Engineer: This site on the SMC-Scp complex subunit ScpB, from Chloroflexota, mixes positively charged side chains with threonines and nonpolar patches. How does a 78-residue minibinder cover such a surface when burying a charge means stripping away its water?

The target is: MAQRPRPKPKASMLKRPTADTKFIIDYDWWDKSDLDLKTYLLTRLPIDEDVPAEADTDEVDLVDSETGEVYRVDGFQYIVQTYFSQLPEDFATRTSLVDAVFCVLLANANIPMTAQEIADRVHRPVNTILKTVGGPKIYQGIRPILDE

The starting binder is: SEEAAELLSIEDPDDFQDFMYDMAIEQGPPNADEAIDLLAMMTLEELEEAREDVKELIRQGKSFEEVFDFLIKKYGNR

Analyst: All structures and binding effects here are model predictions, and experiments might disagree. Initially, binder helix 2 pairs D14 and D22 with target R124 and K131, while helix 3 meets target K137, Y139, V98 and R44. Each candidate changes the binder and is compared with the parent sequence, the best design so far.

Engineer: Does D14->W/D22->E improve binding?

Analyst: No, predicted binding declines. W14 still lies against target R124 but gives up the salt bridge and the contact with target P125, while E22 keeps its bridge to target K131. Binder D18, Y21 and L44 also lose contacts, suggesting that the bulky ring disturbs the fit.

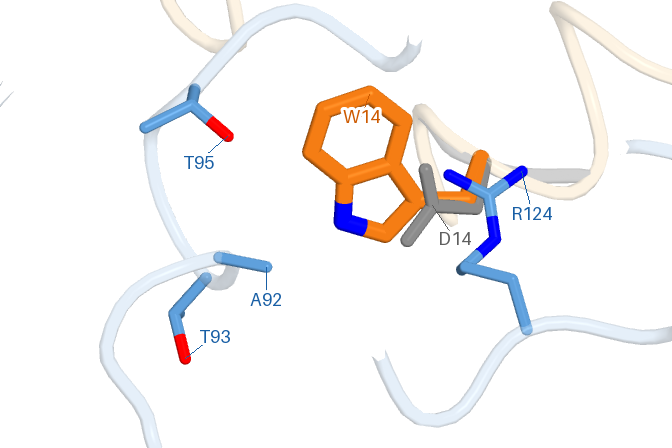
D14->W near target T95 and R124, with the old binder overlaid on the new pose, the old side chain gray, the new one orange and target residues blue. Each close-up shows one of several predicted models, with close polar atoms joined by dashes; the text follows the consensus of the predictions, so the two can differ.

Engineer: Is complex formation favored by M42->N/T43->Q?

Analyst: It is strongly disfavored in the prediction. In the parent sequence, loop residue M42 grazes target T95, S96 and L97, and T43 rests on target T95. The candidate has no reliable pose, so its contacts cannot explain the loss.

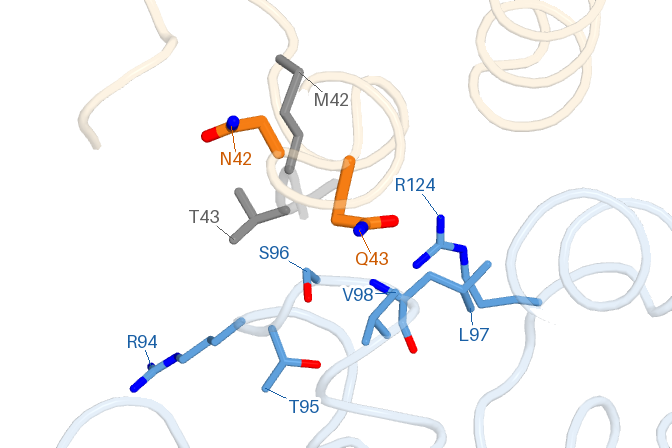
M42->N/T43->Q overlaid on the earlier pose, near target T95, S96 and L97.

Engineer: Does A40->S/M42->P hold the target more tightly?

Analyst: Seemingly not; its modelled grip loosens greatly. Binder A40 originally sits against target Y139, but this candidate cannot be placed with confidence. Serine adds polarity and proline restricts the loop backbone, and either might be responsible.

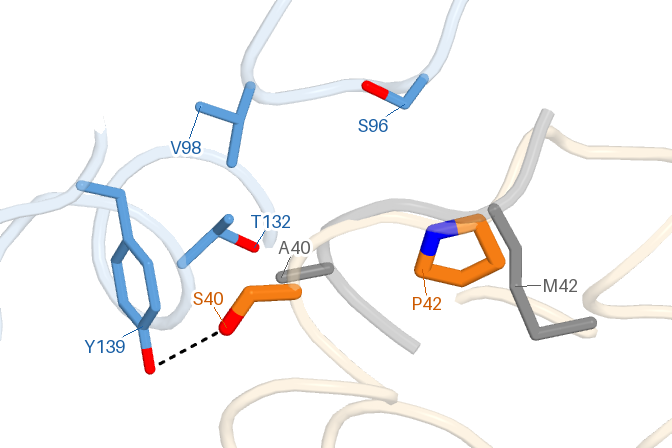
A40->S/M42->P near target S96, V98 and Y139.

Engineer: Is D22->S/M42->E bad news for binding?

Analyst: Yes, the prediction is very bad news. Serine removes the charge that pairs with target K131, glutamate puts a charge in place of a nonpolar side chain, and no dependable pose emerges. M42 may matter more than its light contacts suggest, perhaps by supporting the loop.

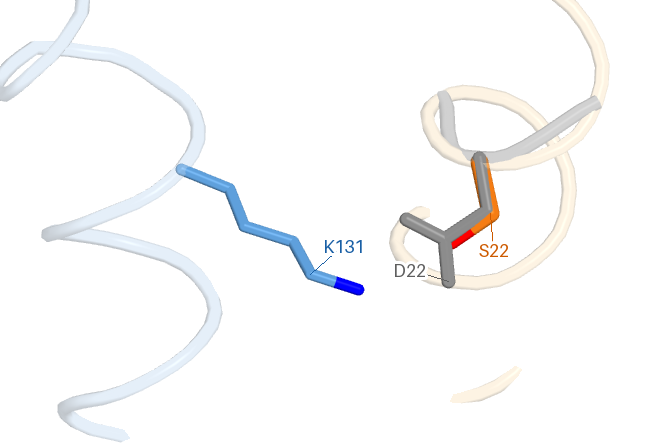
D22->S overlaid on the earlier pose, near target K131.

Engineer: If the binder carries Q17->G/L44->Y, does binding get stronger?

Analyst: No, it is expected to stay about the same. G17 loses the hydrogen bond to target R124, while Y44 leans on that arginine as leucine does. The bond seems dispensable, unless tyrosine compensates.

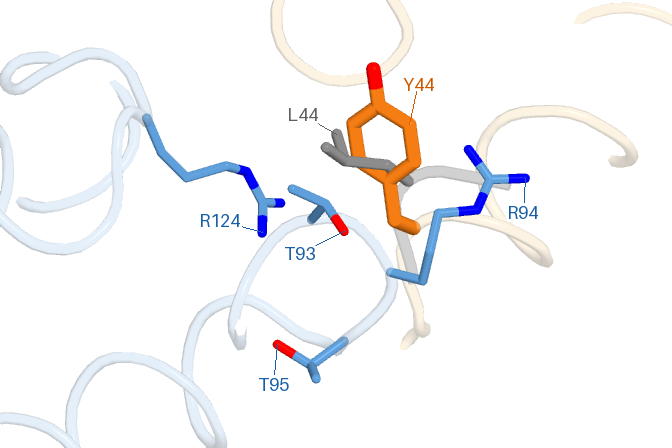
L44->Y near target T93, R94, T95 and R124.

Engineer: Does Q17->M/Y21->H improve on the parent sequence?

Analyst: Yes, predicted binding improves, and both changes carry forward. M17 trades the hydrogen bond to target R124 for packing against target T132. H21 only brushes target K131, losing tyrosine's bond to its backbone. Nonpolar contact from methionine may outweigh these losses, though neither change is tested alone.

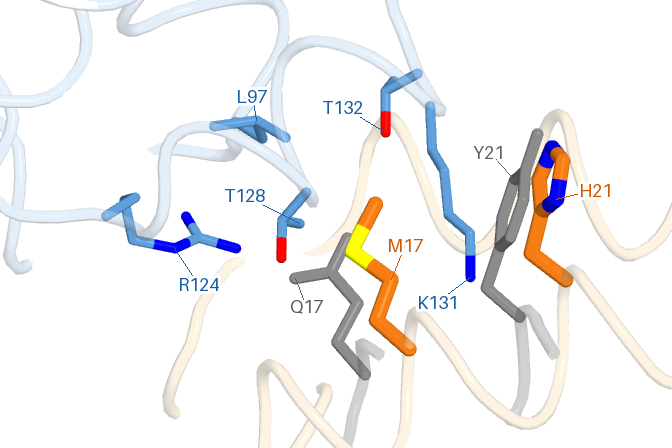
Q17->M/Y21->H near target R124, K131 and T132.

Engineer: Does D22->W/T43->L favor or disfavor the complex?

Analyst: The computed complex is heavily disfavored. Tryptophan cannot form the salt bridge to target K131, and leucine replaces the small polar residue against target T95. With no trustworthy pose, the cause remains open.

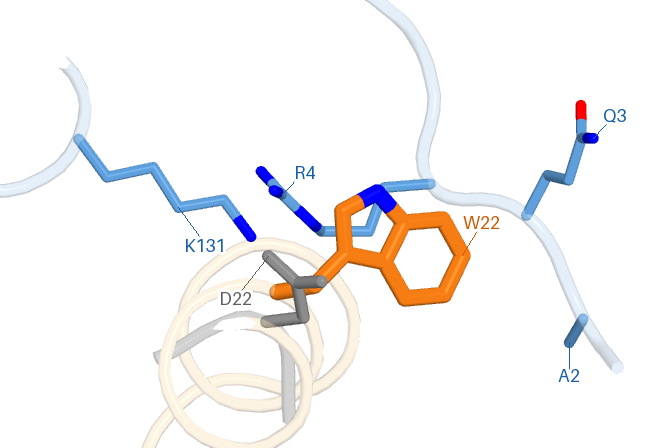
D22->W overlaid on the earlier pose, near target R4 and K131.

Engineer: Does D22->E/L44->D tighten the hold?

Analyst: Seemingly not; the predicted hold is far looser. E22 keeps the salt bridge to target K131, and D44 replaces packing on target R124 with another bridge. That charge pair may not repay the loss of leucine's nonpolar surface.

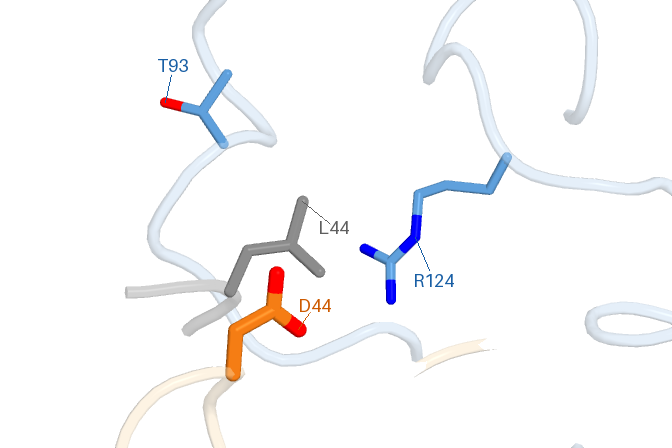
L44->D near target T93 and R124.

Engineer: Is D14->S/L44->I bad news?

Analyst: No, it is predicted to be neither good nor bad. S14 loses the bridge to target R124 but touches target P125 and T128, while I44 keeps target R124 and adds T93. New packing may offset the missing charge. The parent sequence stays.

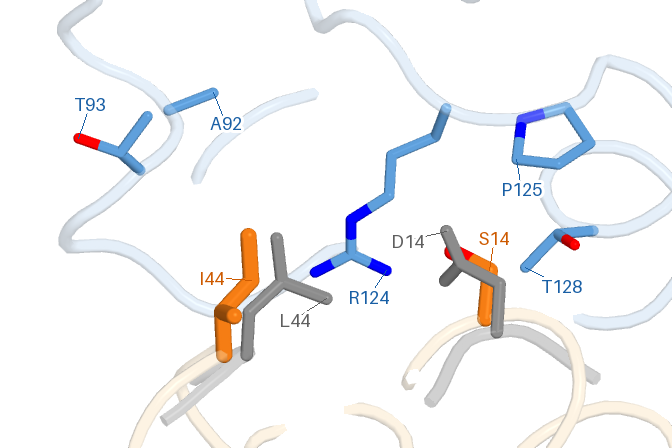
D14->S/L44->I near target T93, R124, P125 and T128.

Engineer: Would M17->S/D22->Q strengthen binding?

Analyst: No, computed binding weakens instead. S17 loses methionine's packing on target T132, and Q22 loses the bridge to target K131. Neither finds a lasting replacement, which plausibly explains the decline.

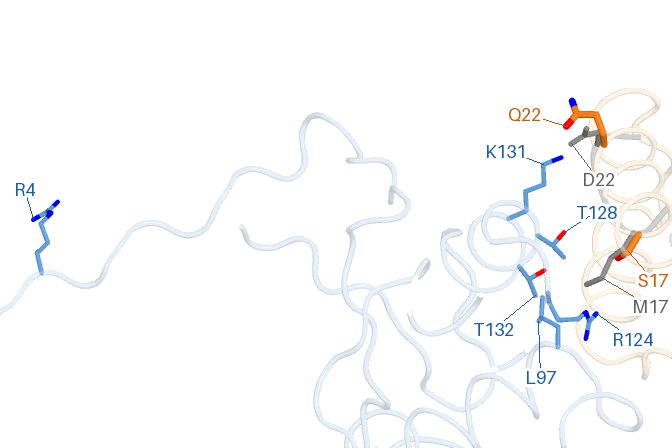
M17->S/D22->Q near target L97, K131 and T132.

Engineer: Is binding improved with M17->Q/L47->D?

Analyst: No, predicted binding falls sharply. Q17 regains its hydrogen bond to target R124 but leaves target T132, D47 loses leucine's faint contact with that arginine, and the pose shifts. Aspartate might unsettle binder helix 4, though its effect cannot be separated from losing methionine.

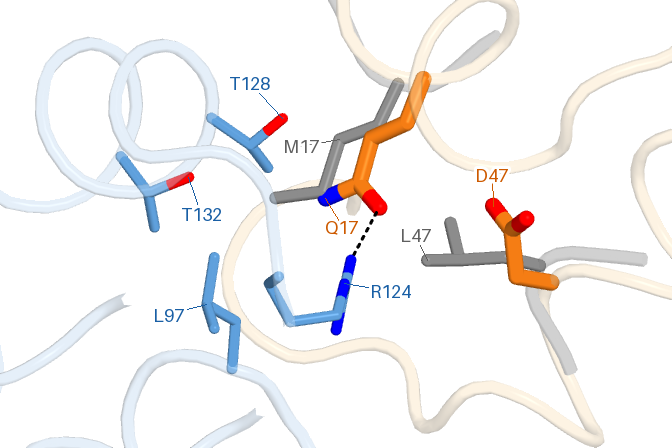
M17->Q/L47->D near target L97, R124 and T132.

Engineer: Is complex formation favored by G28->N/F70->Y?

Analyst: It is favored in the prediction, and both changes join the parent sequence. Neither loop position 28 nor position 70 in helix 5 makes steady contact with the target, before or after. Elsewhere, binder M17 gains packing on target T128, and binder D18 gains a backbone hydrogen bond with target K131. The effect is presumably indirect.

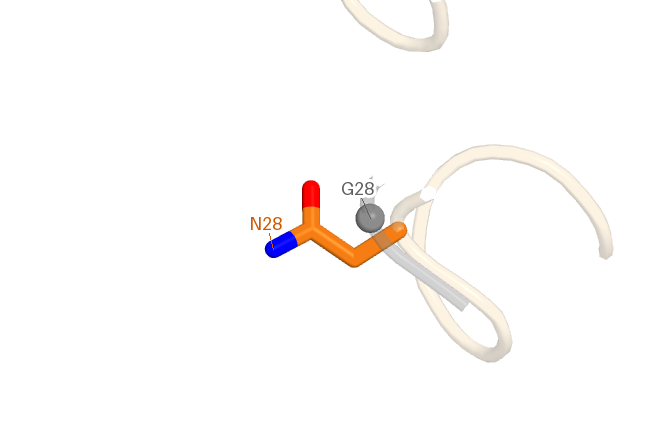
G28->N, with no target residue close enough to draw.

Engineer: Does D14->E/M41->F grip more tightly?

Analyst: Seemingly not; the modelled grip stays similar, and the parent sequence stands. E14 preserves the bridge to target R124. F41 keeps target V98 and adds Y139 and Q140, but loses the backbone hydrogen bond with target R44. Binder D18 also loses its backbone bond, so gains and losses may cancel.

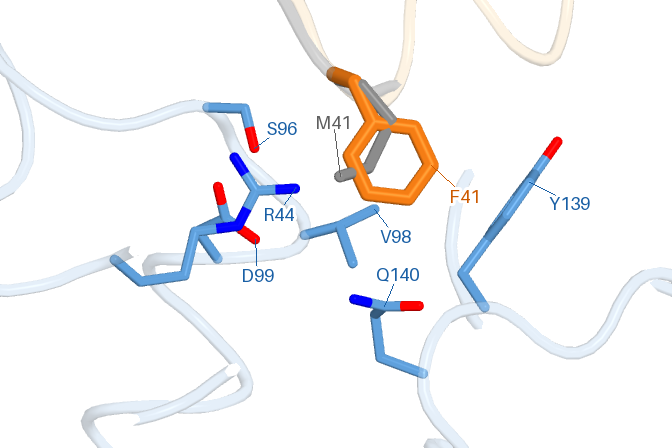
M41->F near target R44, V98, Y139 and Q140.

Engineer: Does D14->Y/D18->E spell trouble for binding?

Analyst: Yes, serious trouble is predicted. Y14 loses the bridge to target R124 and the contact with target P125. E18 keeps its hydrogen bond to target T128 but loses the backbone bond with target K131. Binder M17, A40 and L44 lose contacts too, suggesting that the larger side chains disturb the wider interface.

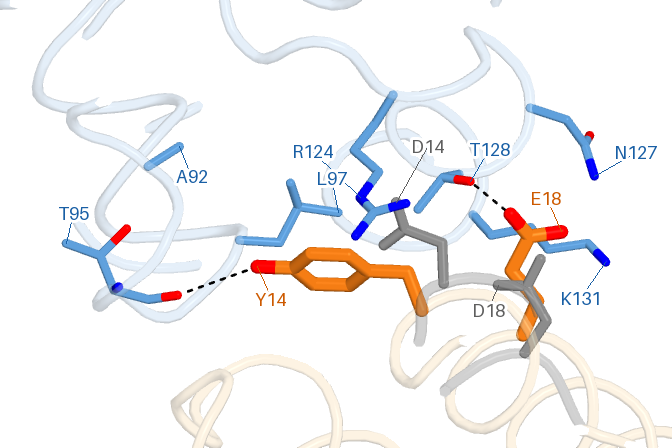
D14->Y/D18->E near target R124, T128 and K131.

Engineer: With D14->N/D22->N, would binding get stronger?

Analyst: No, it is expected to remain about level, so neither change is kept. The amides replace the salt bridges to target R124 and K131 with hydrogen bonds. Aspartate's size and polar reach may matter more here than its charge.

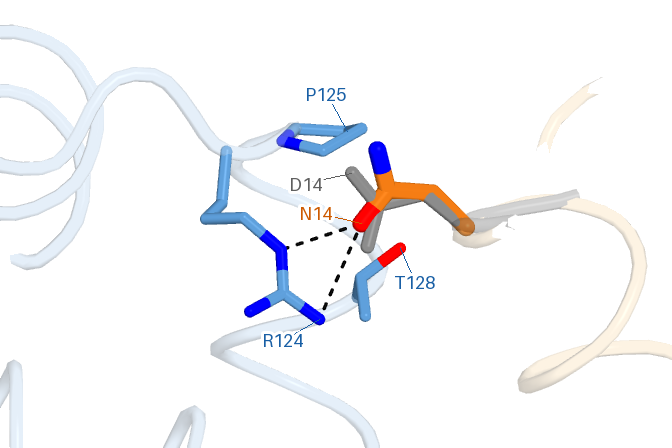
D14->N near target R124, P125 and T128.

Engineer: Does D18->Y/D37->Y bind better than the parent sequence?

Analyst: No, predicted binding declines steeply. Y18 lies against target N127 and K131, without aspartate's hydrogen bonds. Y37 touches target K137 and Y139 but loses the salt bridge to the first and the hydrogen bond to the second. Aromatic packing appears a poor substitute for these polar links.

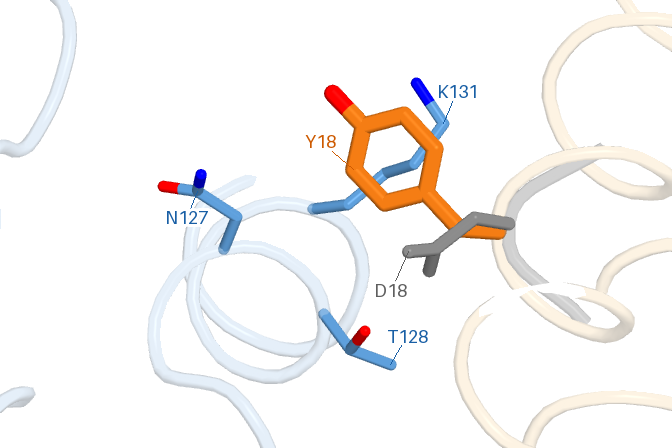
D18->Y near target N127, T128 and K131.

Engineer: Is association favored or disfavored by D18->N/M41->L?

Analyst: It is disfavored, as modelled. N18 still bonds to target T128 and L41 still meets target V98, but their backbone hydrogen bonds with target K131 and R44 disappear. The F41 candidate loses both without a decline, so those losses alone do not explain this result.

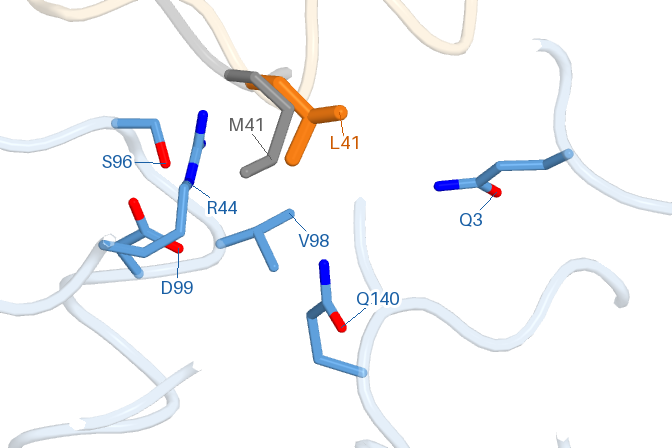
M41->L near target R44, V98 and Q140.

Engineer: Does H21->K/D22->E hold on more tightly?

Analyst: Seemingly not; its predicted grip loosens. K21 swaps packing on target K131 for a hydrogen bond to its backbone, while E22 loses the salt bridge. Binder M17, D18 and A40 also lose contacts. Since E22 keeps that bridge in other candidates, the neighboring lysine may be interfering.

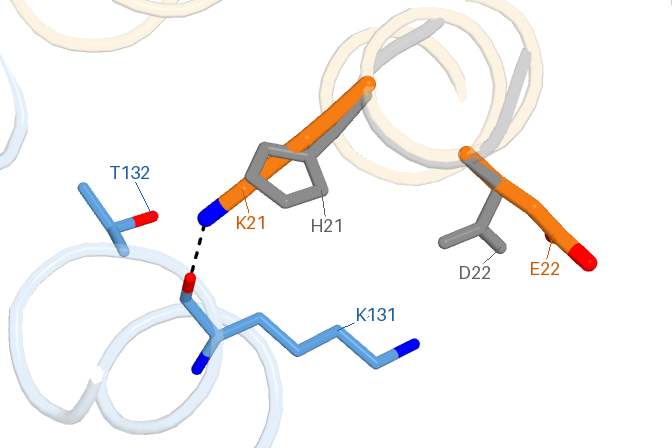
H21->K/D22->E near target K131 and T132, with the old binder overlaid on the new pose.

Engineer: Which design comes out best overall?

Analyst: The one carrying Q17->M/Y21->H/G28->N/F70->Y. It is predicted to bind far better than the start, with a confidently modelled interface.

Its sequence is: SEEAAELLSIEDPDDFMDFMHDMAIEQNPPNADEAIDLLAMMTLEELEEAREDVKELIRQGKSFEEVFDYLIKKYGNR

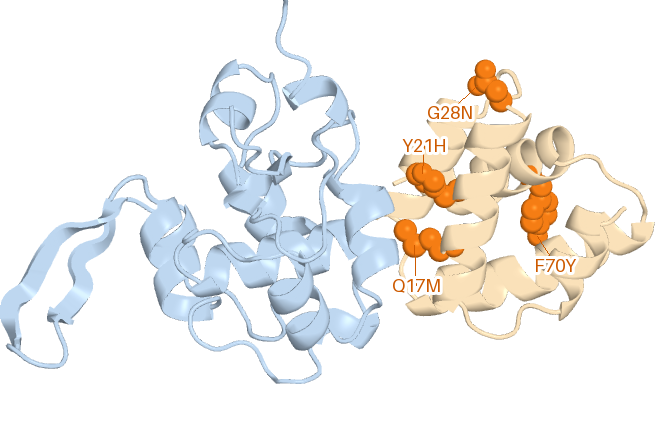
The whole final complex, with the target pale blue, the binder pale orange and side chains that differ from the start as orange spheres.

Engineer: What does this target want from a binder?

Analyst: The predictions favor short polar side chains interspersed with nonpolar packing, although paired changes leave individual roles uncertain. On binder helix 2, that means D14 facing target R124, D18 bonding to target T128, and D22 facing target K131. Asparagine is tolerated at 14 and 22, as are serine and glutamate at 14, whereas every candidate replacing D18 fares worse. Among these acids sit M17, against target L97 and T128 in the final design, and H21, against target K131.

Further along the binder, the predictions favor D37 linking target K137 and Y139, a small A40 bonding backbone to backbone with target V98, and methionine or phenylalanine at 41 covering that valine. Position 44 suits leucine, isoleucine or tyrosine against target R124. Away from the interface, N28 and Y70 are favored as a pair.

The predictions argue against large aromatics at binder positions 14, 18, 22 and 37, glutamate at 22, aspartate at 44 or 47, and replacing loop residues M42 and T43. Despite the target's positive charges, they favor keeping the binder's nonpolar contacts over trading them for more acids.